# Reading an Antibody Interface Built Around an Aspartate

One aspartate on this target drew four consecutive residues of a single antibody loop. It had an acidic neighbour, and close by lay helices lined with small alanines, a few leucines and a tryptophan. A binder here had to satisfy a negative charge at one end and a greasy, shallow surface at the other.

The target was the Ryanodine receptor Ryr domain-containing protein from Catenuloplanes. The binder was an antibody Fv, a heavy and a light variable domain. The structures and the binding outcomes described here were all computed, not measured.

Target sequence: MSVFPIGTVAAVCHAANRALQTAIGDPRPSADIPEPWERAATEASIRAVLAGATPEELHDAWCALKVDDGWRYGPRRDPVTRTHPCLVPYDDLPEAERRKDALFHAIVRVLAGP

Starting design, heavy then light chain: VH: EVQLVESGGGLIQPGGSLRLSCAASGFTFSSYEMSWVRQAPGKGLEWVSVIYDDGSTYYADSVKGRFTISRDNSKNTLYLQMSSLRAEDTAVYYCARTKRVFISYWGQGTMVTVSS VL: DIQMTQSPFTLSASVGDRVTITCRASQSLILYLNWYQQKPGKAPKLLIYAIAILQSGVPSRFSGSESGTDFTLTISSLQPEDFATYYCQQSKNDPWTFGQGTKVEIK

Computed backbone of the complex, before any changes:
């Protein structure tokens, strides 16, 4: 049984990601207020985690969405050119990105899990 | 500007063969997975077959062994070779441009009627 | 194969009504749930992909949501041009499968 509404959990996850980006010196941190599509995607990811999705399954689904949206691999995230460094197989993700994923799963299990 | 135009539909007797074509324009054809989806009159949608950009294929059980999907990237054309046709194959056949998550464009369809 | 069970099969509503269509999957879809709109005599078109993302050009009165394996398409204020049949579709596993369709009739 969830303790918090999914929208609240999504806001926490967004804020936690921003804090991590700052801590590791990410040159392009996420905006303070997520776009509606970002919020919808985060909420869907939260529900997938609660339904048992693995980190690899979530990553693969995210990649599929990005590729379908015209994104391709690039060494830096750039929304203008639609390039992203995480558009690689899960096993090739940088350690920093795996840490962000672990943080997301931990938050979801504590706040939205039984 | 994306266009998918199916052709080759018609009336055929059970056991017969028919080849559908889909002419594609307005996008880089070789970069996309392509599918056939059919709809029997008054019924819902049924996915029939896909051909991936690497040439591999997958078929619904209802058509496996009887239908062959293929593509000619030099002509921007998708094909469906249908053989051993049955009455239950009667449908509008849509050419579909598929992405990894969804079907992004549909053709107008071509009607195949299998009747004695 | 993943079964998609859609309800209702038909619904009648007035212009301005909130309309809700439900689709149940036989297993978790992660993000791989889409909605298509089909008008009589026309090919289907993509409405919503990945549960809740509106395709470009789709009016904001359309929305998608989920709870577990139950997926919902909502039209917040039905318009005359929304008379159509709606299909959910899963893209998690081959073969891709569709719900049976919901025909929305305008009173």

Binder residues carry the prefix H: or L:, and target residues carry none. Antibody numbering simply counts along each chain.

The aspartate is Asp68. In the starting design H:Lys99, H:Arg100, H:Val101 and H:Phe102, all in CDR-H3, met it. The light chain covered the helices with L:Ile30, L:Leu31 and L:Tyr32 from CDR-L1, while L:Tyr49 reached Leu65 and Asp69, and L:Glu66 paired with Arg47. Each step below was judged against the current lead, at first the starting design.

## CDR-H3 at Asp68

Step 1 combined H:R100K in CDR-H3 with L:I53W in CDR-L2. The model suggested that the pair left affinity for the target far lower than before, so the lead stayed as it was. H:Arg100 had lain against Ala64 and made a backbone hydrogen bond to Asp68, while L:Ile53 had no steady contact. The variant gave no trustworthy pose. Lysine keeps arginine's positive charge, so simple chemistry did not explain the drop.

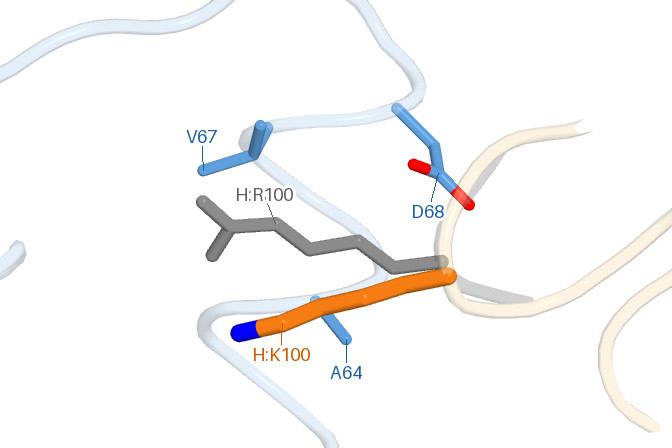
Close-up of H:R100K laid onto the earlier design's pose, with the old side chain gray, the new one orange and the target's Ala64, Val67 and Asp68 blue. Dashes in these pictures mark polar contacts in a single prediction; the text counts only contacts that most of the models share.

Step 2 brought H:R100W together with L:S28N, L:L31D and L:Y32P in CDR-L1. The predicted consequence for complex formation was a large loss, and none of the four was kept. L:Leu31 had packed on Ala44 and Ala61, L:Tyr32 on Ala61, and L:Ser28 had only grazed Ala51. No reliable new arrangement emerged. One likely contributor was L:L31D, which put a negative charge where a greasy side chain had rested on alanines.

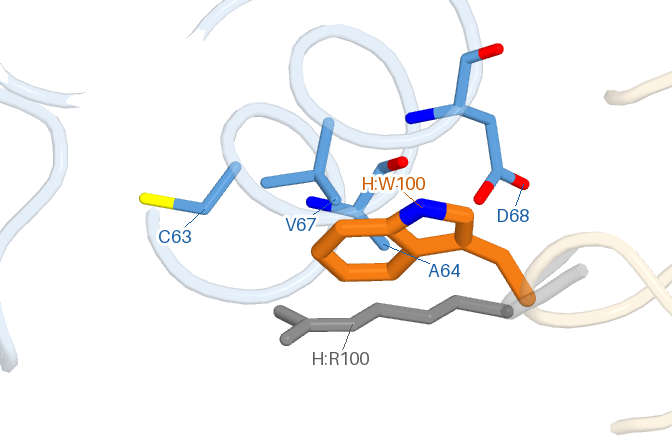
Close-up of H:R100W laid onto the earlier design's pose, with Cys63, Ala64, Val67 and Asp68 of the target.

Step 3 paired H:V101I with L:I53W. With both in place, binding was predicted to be far weaker than for the current lead, which therefore stood. H:Val101 had packed on Ala64, Leu65 and Asp68, with a backbone hydrogen bond to Asp68. Isoleucine is only slightly larger and just as greasy, and with no dependable pose for the variant, the cause stayed open.

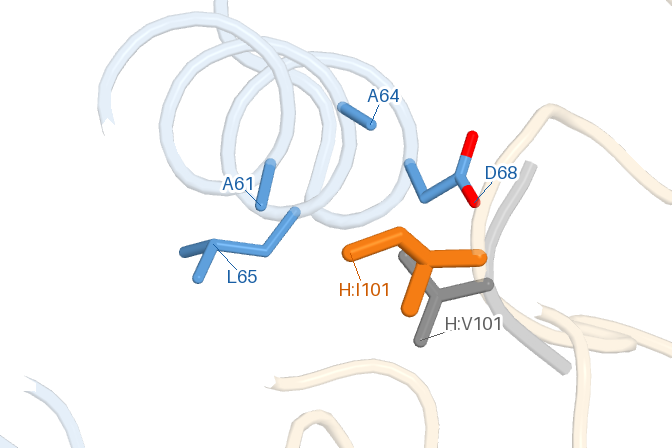
Close-up of H:V101I beside the target's Ala61, Ala64, Leu65 and Asp68.

Step 4 joined H:R100N to L:S28P, L:Y32V and the framework substitution L:Y49I. The predicted outcome for engagement of the target was a large loss, and the lead was unchanged. L:Tyr49 had packed on Leu65 and hydrogen-bonded to Asp69. An isoleucine side chain cannot form such a bond, which may have been part of the cost, though the variant's own contacts could not be read with confidence.

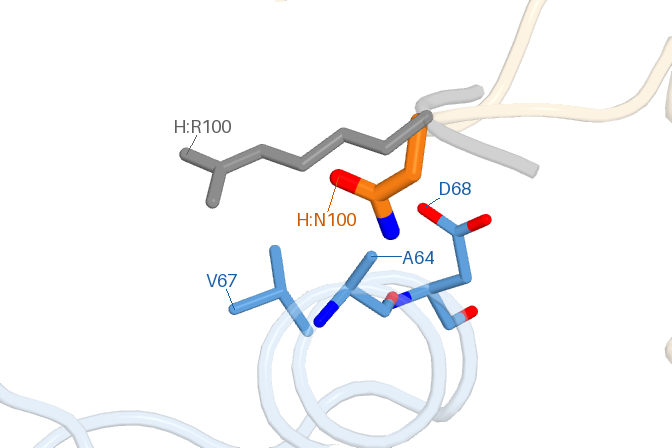
Close-up of H:R100N laid onto the earlier design's pose, near Ala64, Val67 and Asp68 of the target.

Step 5 set H:R100K and H:V101I side by side, with nothing else altered. Predicted engagement of the target waned sharply, and the starting design remained the lead. Both residues had offered Asp68 a backbone hydrogen bond and packed on Ala64. The substitutions preserved charge and greasiness respectively, so the old contacts gave no reason for the fall, and the model was unsure of the new ones.

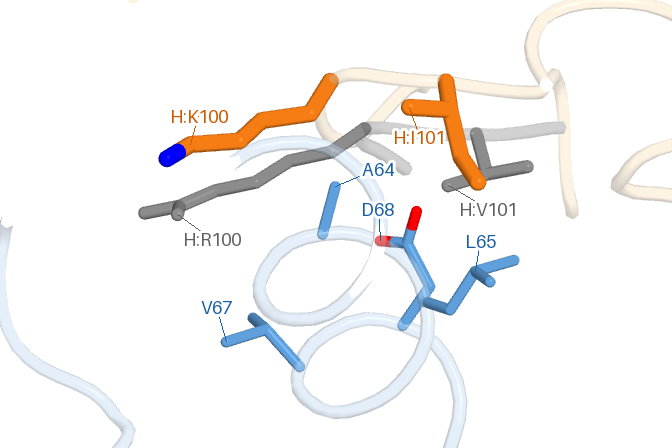
Close-up of H:R100K and H:V101I, with the target's Ala64, Leu65, Val67 and Asp68.

## CDR-L1 and its neighbours

Step 6 changed only the light chain: L:I30F, L:L31H and L:Y32K in CDR-L1, and L:I51V in CDR-L2. When these entered the current lead, binding was predicted to weaken greatly, and they were dropped. L:Ile30 had packed on Ala48 and Glu57, and L:Ile51 had brushed Ala44. Histidine and lysine are more polar than the leucine and tyrosine they replaced, probably a poor match for the alanines beneath. The model settled on no firm pose.

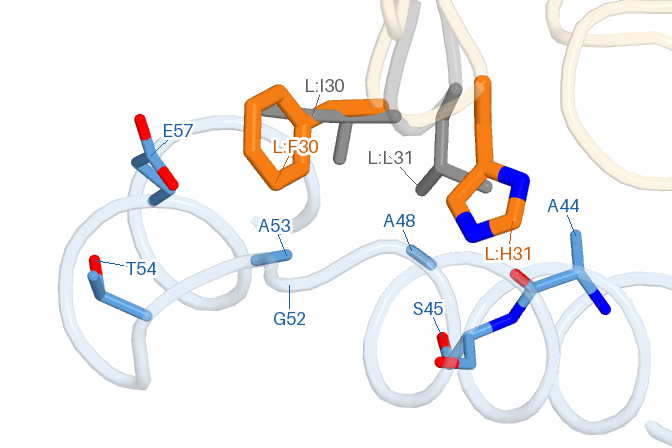
Close-up of L:I30F and L:L31H laid onto the earlier design's pose, with target residues including Ala44, Ala48 and Glu57.

Step 7 mixed H:F102A with L:S28W, L:L31M and L:A50I, the last in CDR-L2. The model suggested that this set left affinity far lower than before, and the lead did not move. H:Phe102 had packed on Asp68 and L:Ala50 on Leu65. Two small light-chain residues became much larger, so crowding is a plausible reason, but the uncertain pose could not confirm it.

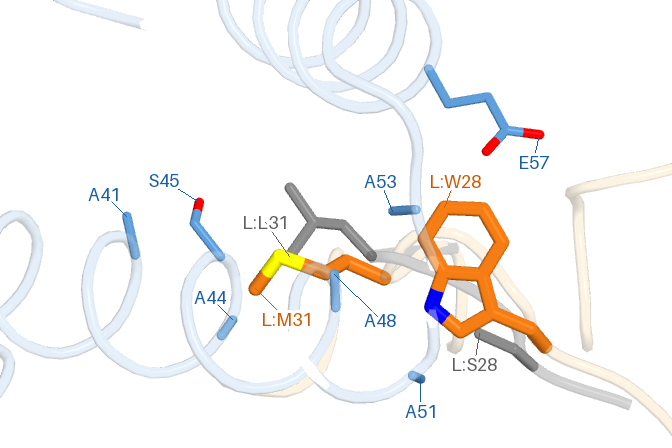
Close-up of L:S28W and L:L31M laid onto the earlier design's pose, with target residues including Ala44, Ala48 and Ala51.

Step 8 combined H:K99Y in CDR-H3 with L:A52I in CDR-L2. The predicted consequence for complex formation was again a large loss, so neither was adopted. The side chain of H:Lys99 had hydrogen-bonded to the backbone of Asp68 and packed on that residue; L:Ala52 had only skimmed Ala40. Tyrosine gives up lysine's positive charge beside an acid, which may have hurt. No settled pose was available to check.

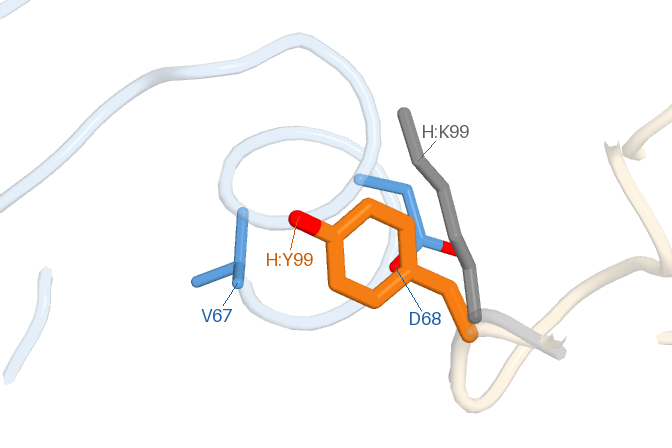
Close-up of H:K99Y laid onto the earlier design's pose, near the target's Val67 and Asp68.

## CDR-H3 and the borders of the site

Step 9 joined H:R100K, H:V101I and H:F102S. With all three in place, binding was predicted to be stronger than for the current lead, and the triple variant became the new lead. H:Lys100 packed on Ala64, Val67 and Asp68, and H:Ile101 kept every contact of the valine; both retained their backbone hydrogen bonds to Asp68. H:Ser102 scarcely met Asp68, and L:Ala50 let go of Leu65. Only H:F102S separated this set from step 5, so in that company it made the difference, perhaps because a small polar residue suits an aspartate better than a bulky aromatic one.

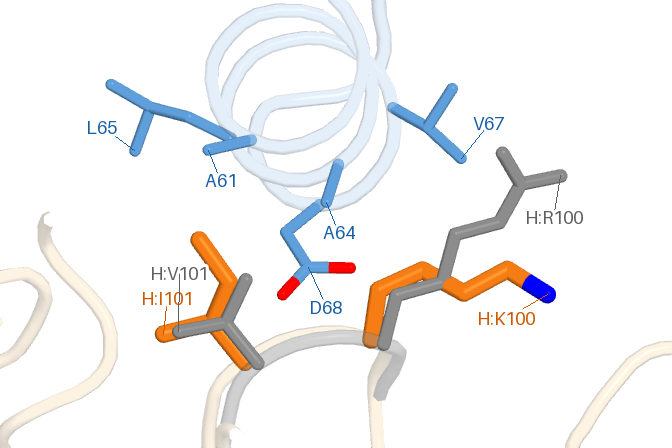
Close-up of H:R100K and H:V101I, with the target's Ala61, Ala64, Leu65, Val67 and Asp68.

Step 10 introduced H:I101L along with L:Y32F, L:I51M and L:A52G. The predicted outcome for engagement was a large loss, and the step 9 design stayed in front. H:Leu101 kept its backbone hydrogen bond to Asp68 but no longer packed on it. L:Phe32 added Ala64 to Ala61, L:Met51 packed on Ala44, and L:Gly52 had no steady contact. With so much retained, the contacts do not account for the size of the fall.

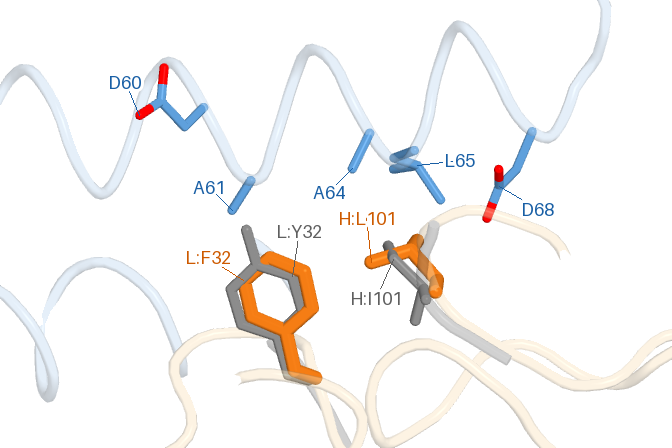
Close-up of H:I101L and L:Y32F, with the target's Asp60, Ala61, Ala64, Leu65 and Asp68.

Step 11 paired H:S31D in CDR-H1 with H:S104D in CDR-H3. Predicted engagement of the target intensified, and both aspartates were carried forward. Neither position had a steady target contact before or after. The visible change lay elsewhere: L:Glu66 gained packing on Ala44 and a hydrogen bond to its backbone. How two remote heavy-chain charges might have brought that about, the contacts do not say.

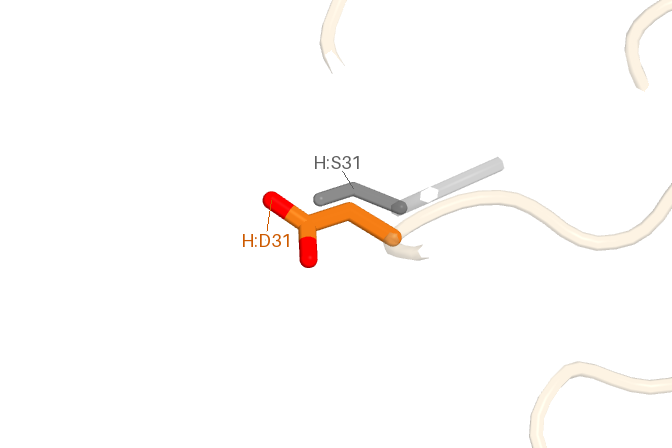
Close-up of H:S31D, with no target residue near enough to be drawn.

## CDR-L1 over the helices

Step 12 altered L:I30L, L:L31F and L:Y32E in CDR-L1, plus L:Y49R in the framework. When these were introduced into the current lead, binding was predicted to weaken greatly, and the lead held. There, L:Tyr32 had packed on Ala61 and hydrogen-bonded to its backbone, and L:Tyr49 had engaged Leu65 and Asp69. Glutamate traded an aromatic ring for a negative charge against an alanine, a likely handicap. The variant's pose was too uncertain to show more.

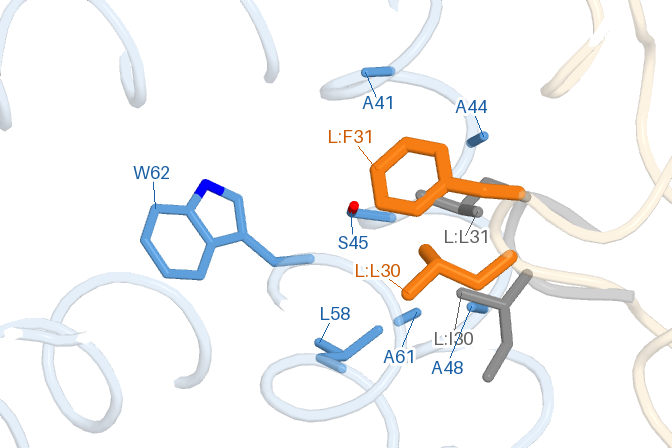
Close-up of L:I30L and L:L31F laid onto the earlier design's pose, with target residues including Ala44, Ala48 and Ala61.

Step 13 tried L:I30T and L:L31P with L:I53E in CDR-L2. The model suggested that the trio left affinity far lower than before, and it was set aside. By this stage L:Ile53 packed on Trp37 and Leu65. Glutamate replaced that greasy surface with a negative charge, which probably fitted those partners badly. Again, no pose could be relied on.

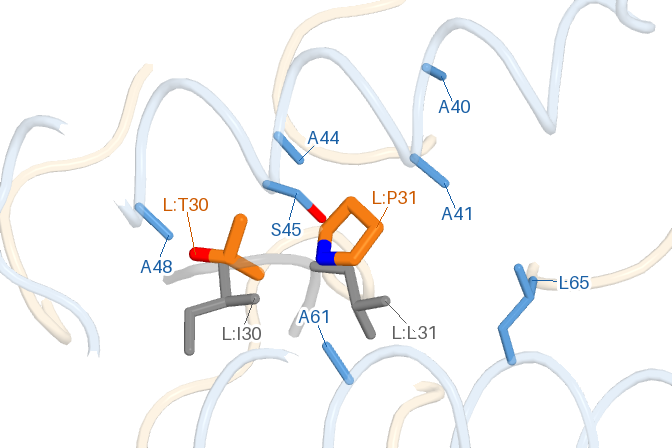
Close-up of L:I30T and L:L31P, with target residues including Ala44, Ala48, Ala61 and Leu65.

Step 14 coupled H:K100R with L:I30A. The predicted consequence for complex formation was a loss, plain but smaller than most earlier ones, and the lead was retained. H:Arg100 kept Ala64, Val67 and the backbone hydrogen bond to Asp68. L:Ala30 exchanged Ala48 and Glu57 for Ala53, the whole pose shifted, and L:Ile53 lost Trp37. Alanine's smaller greasy surface may have weakened the hold on the helices, but the arginine's share cannot be separated.

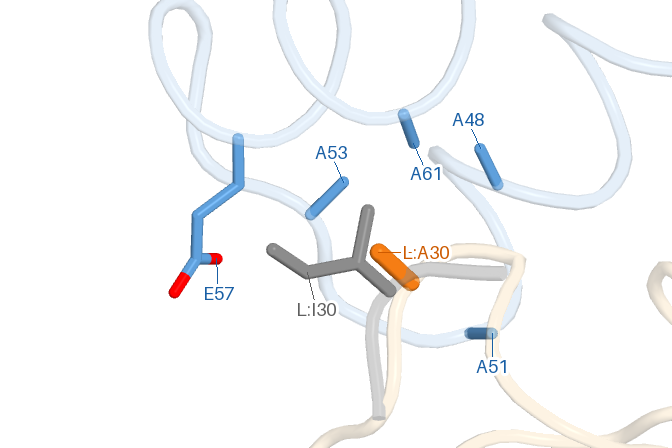
Close-up of L:I30A, the old binder laid onto the new pose, with the target's Ala48, Ala51, Ala53, Glu57 and Ala61.

## CDR-L2 beside Trp37

Step 15 combined H:Y52E and H:Y58N in CDR-H2, L:I53W in CDR-L2 and L:W96R in CDR-L3. With the four in place, binding was predicted to be stronger than for the current lead, and all were carried forward. L:Trp53 packed on Trp37, Glu38, Leu65 and Asp69, and hydrogen-bonded to the backbone of Trp37. The other three positions had no steady contact either way. H:Ser102 now hydrogen-bonded to Asp68 through both backbone and side chain. Tryptophan's broad aromatic surface offers a reasonable explanation, though no variant isolated it.

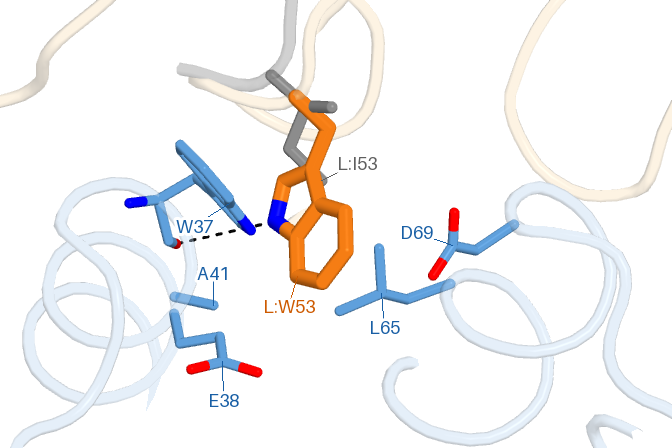
Close-up of L:I53W, with the target's Trp37, Glu38, Ala41, Leu65 and Asp69.

Step 16 matched L:L31R in CDR-L1 with L:W53Y in CDR-L2. The predicted outcome for engagement was a large loss, so the step 15 design kept its place. L:Leu31 had packed on Ala41, Ala61 and Leu65; L:Arg31 instead hydrogen-bonded to Ser45 and the backbone of Ala41. L:Tyr53 held only Leu65, losing Trp37 altogether. A smaller ring and a charge in place of grease probably both counted, in unknown proportion.

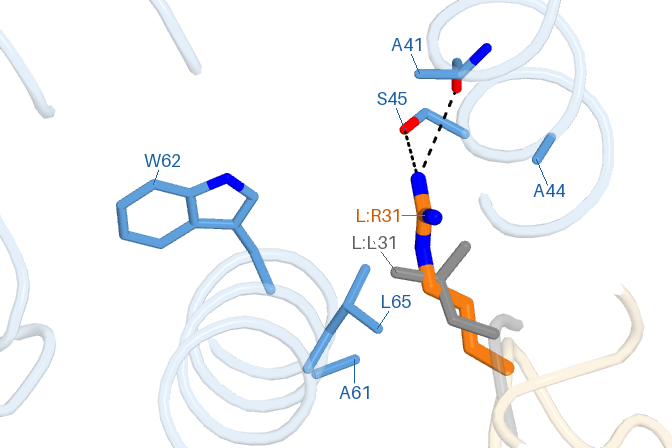
Close-up of L:L31R, with target residues including Ala41, Ser45, Ala61 and Leu65.

## The assembled complex

The step 15 design was the best overall, and its binding was predicted to be far stronger than that of the starting design.

Final design, heavy then light chain: VH: EVQLVESGGGLIQPGGSLRLSCAASGFTFSDYEMSWVRQAPGKGLEWVSVIEDDGSTNYADSVKGRFTISRDNSKNTLYLQMSSLRAEDTAVYYCARTKKISIDYWGQGTMVTVSS VL: DIQMTQSPFTLSASVGDRVTITCRASQSLILYLNWYQQKPGKAPKLLIYAIAWLQSGVPSRFSGSESGTDFTLTISSLQPEDFATYYCQQSKNDPRTFGQGTKVEIK

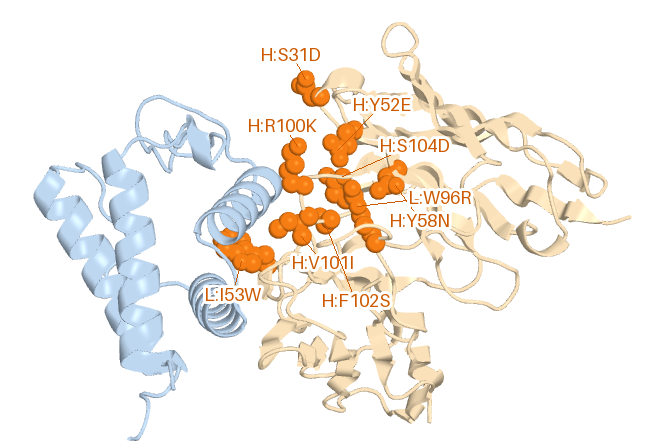
The whole final complex, with the target pale blue, the binder pale orange and the side chains that differ from the start shown as orange spheres.

## What this target wants from a binder

At Asp68, the predictions favor a CDR-H3 with lysine at H:99 and H:100, isoleucine at H:101 and a small polar serine at H:102. The serine has the clearest support, since lysine and isoleucine failed without it. Tyrosine at H:99, and tryptophan or asparagine at H:100, appeared only in losing combinations.

On the alanine-rich helices, they favor keeping L:Ile30, L:Leu31 and L:Tyr32. Every replacement tried there lost, but always in company, so no single residue is proven essential. Charges at L:31 and L:32 look especially risky. L:Tyr49, beside Asp69, and L:Glu66, paired with Arg47, also merit keeping, although L:Glu66 was never varied.

Beside Trp37, a large aromatic side chain at L:53 looks best, with tryptophan ahead of tyrosine and glutamate a poor choice. Yet that tryptophan lost twice in the starting design, so its value seems to depend on its surroundings. The polar and charged substitutions away from the contacts came along with gains, but their own contribution remains unknown.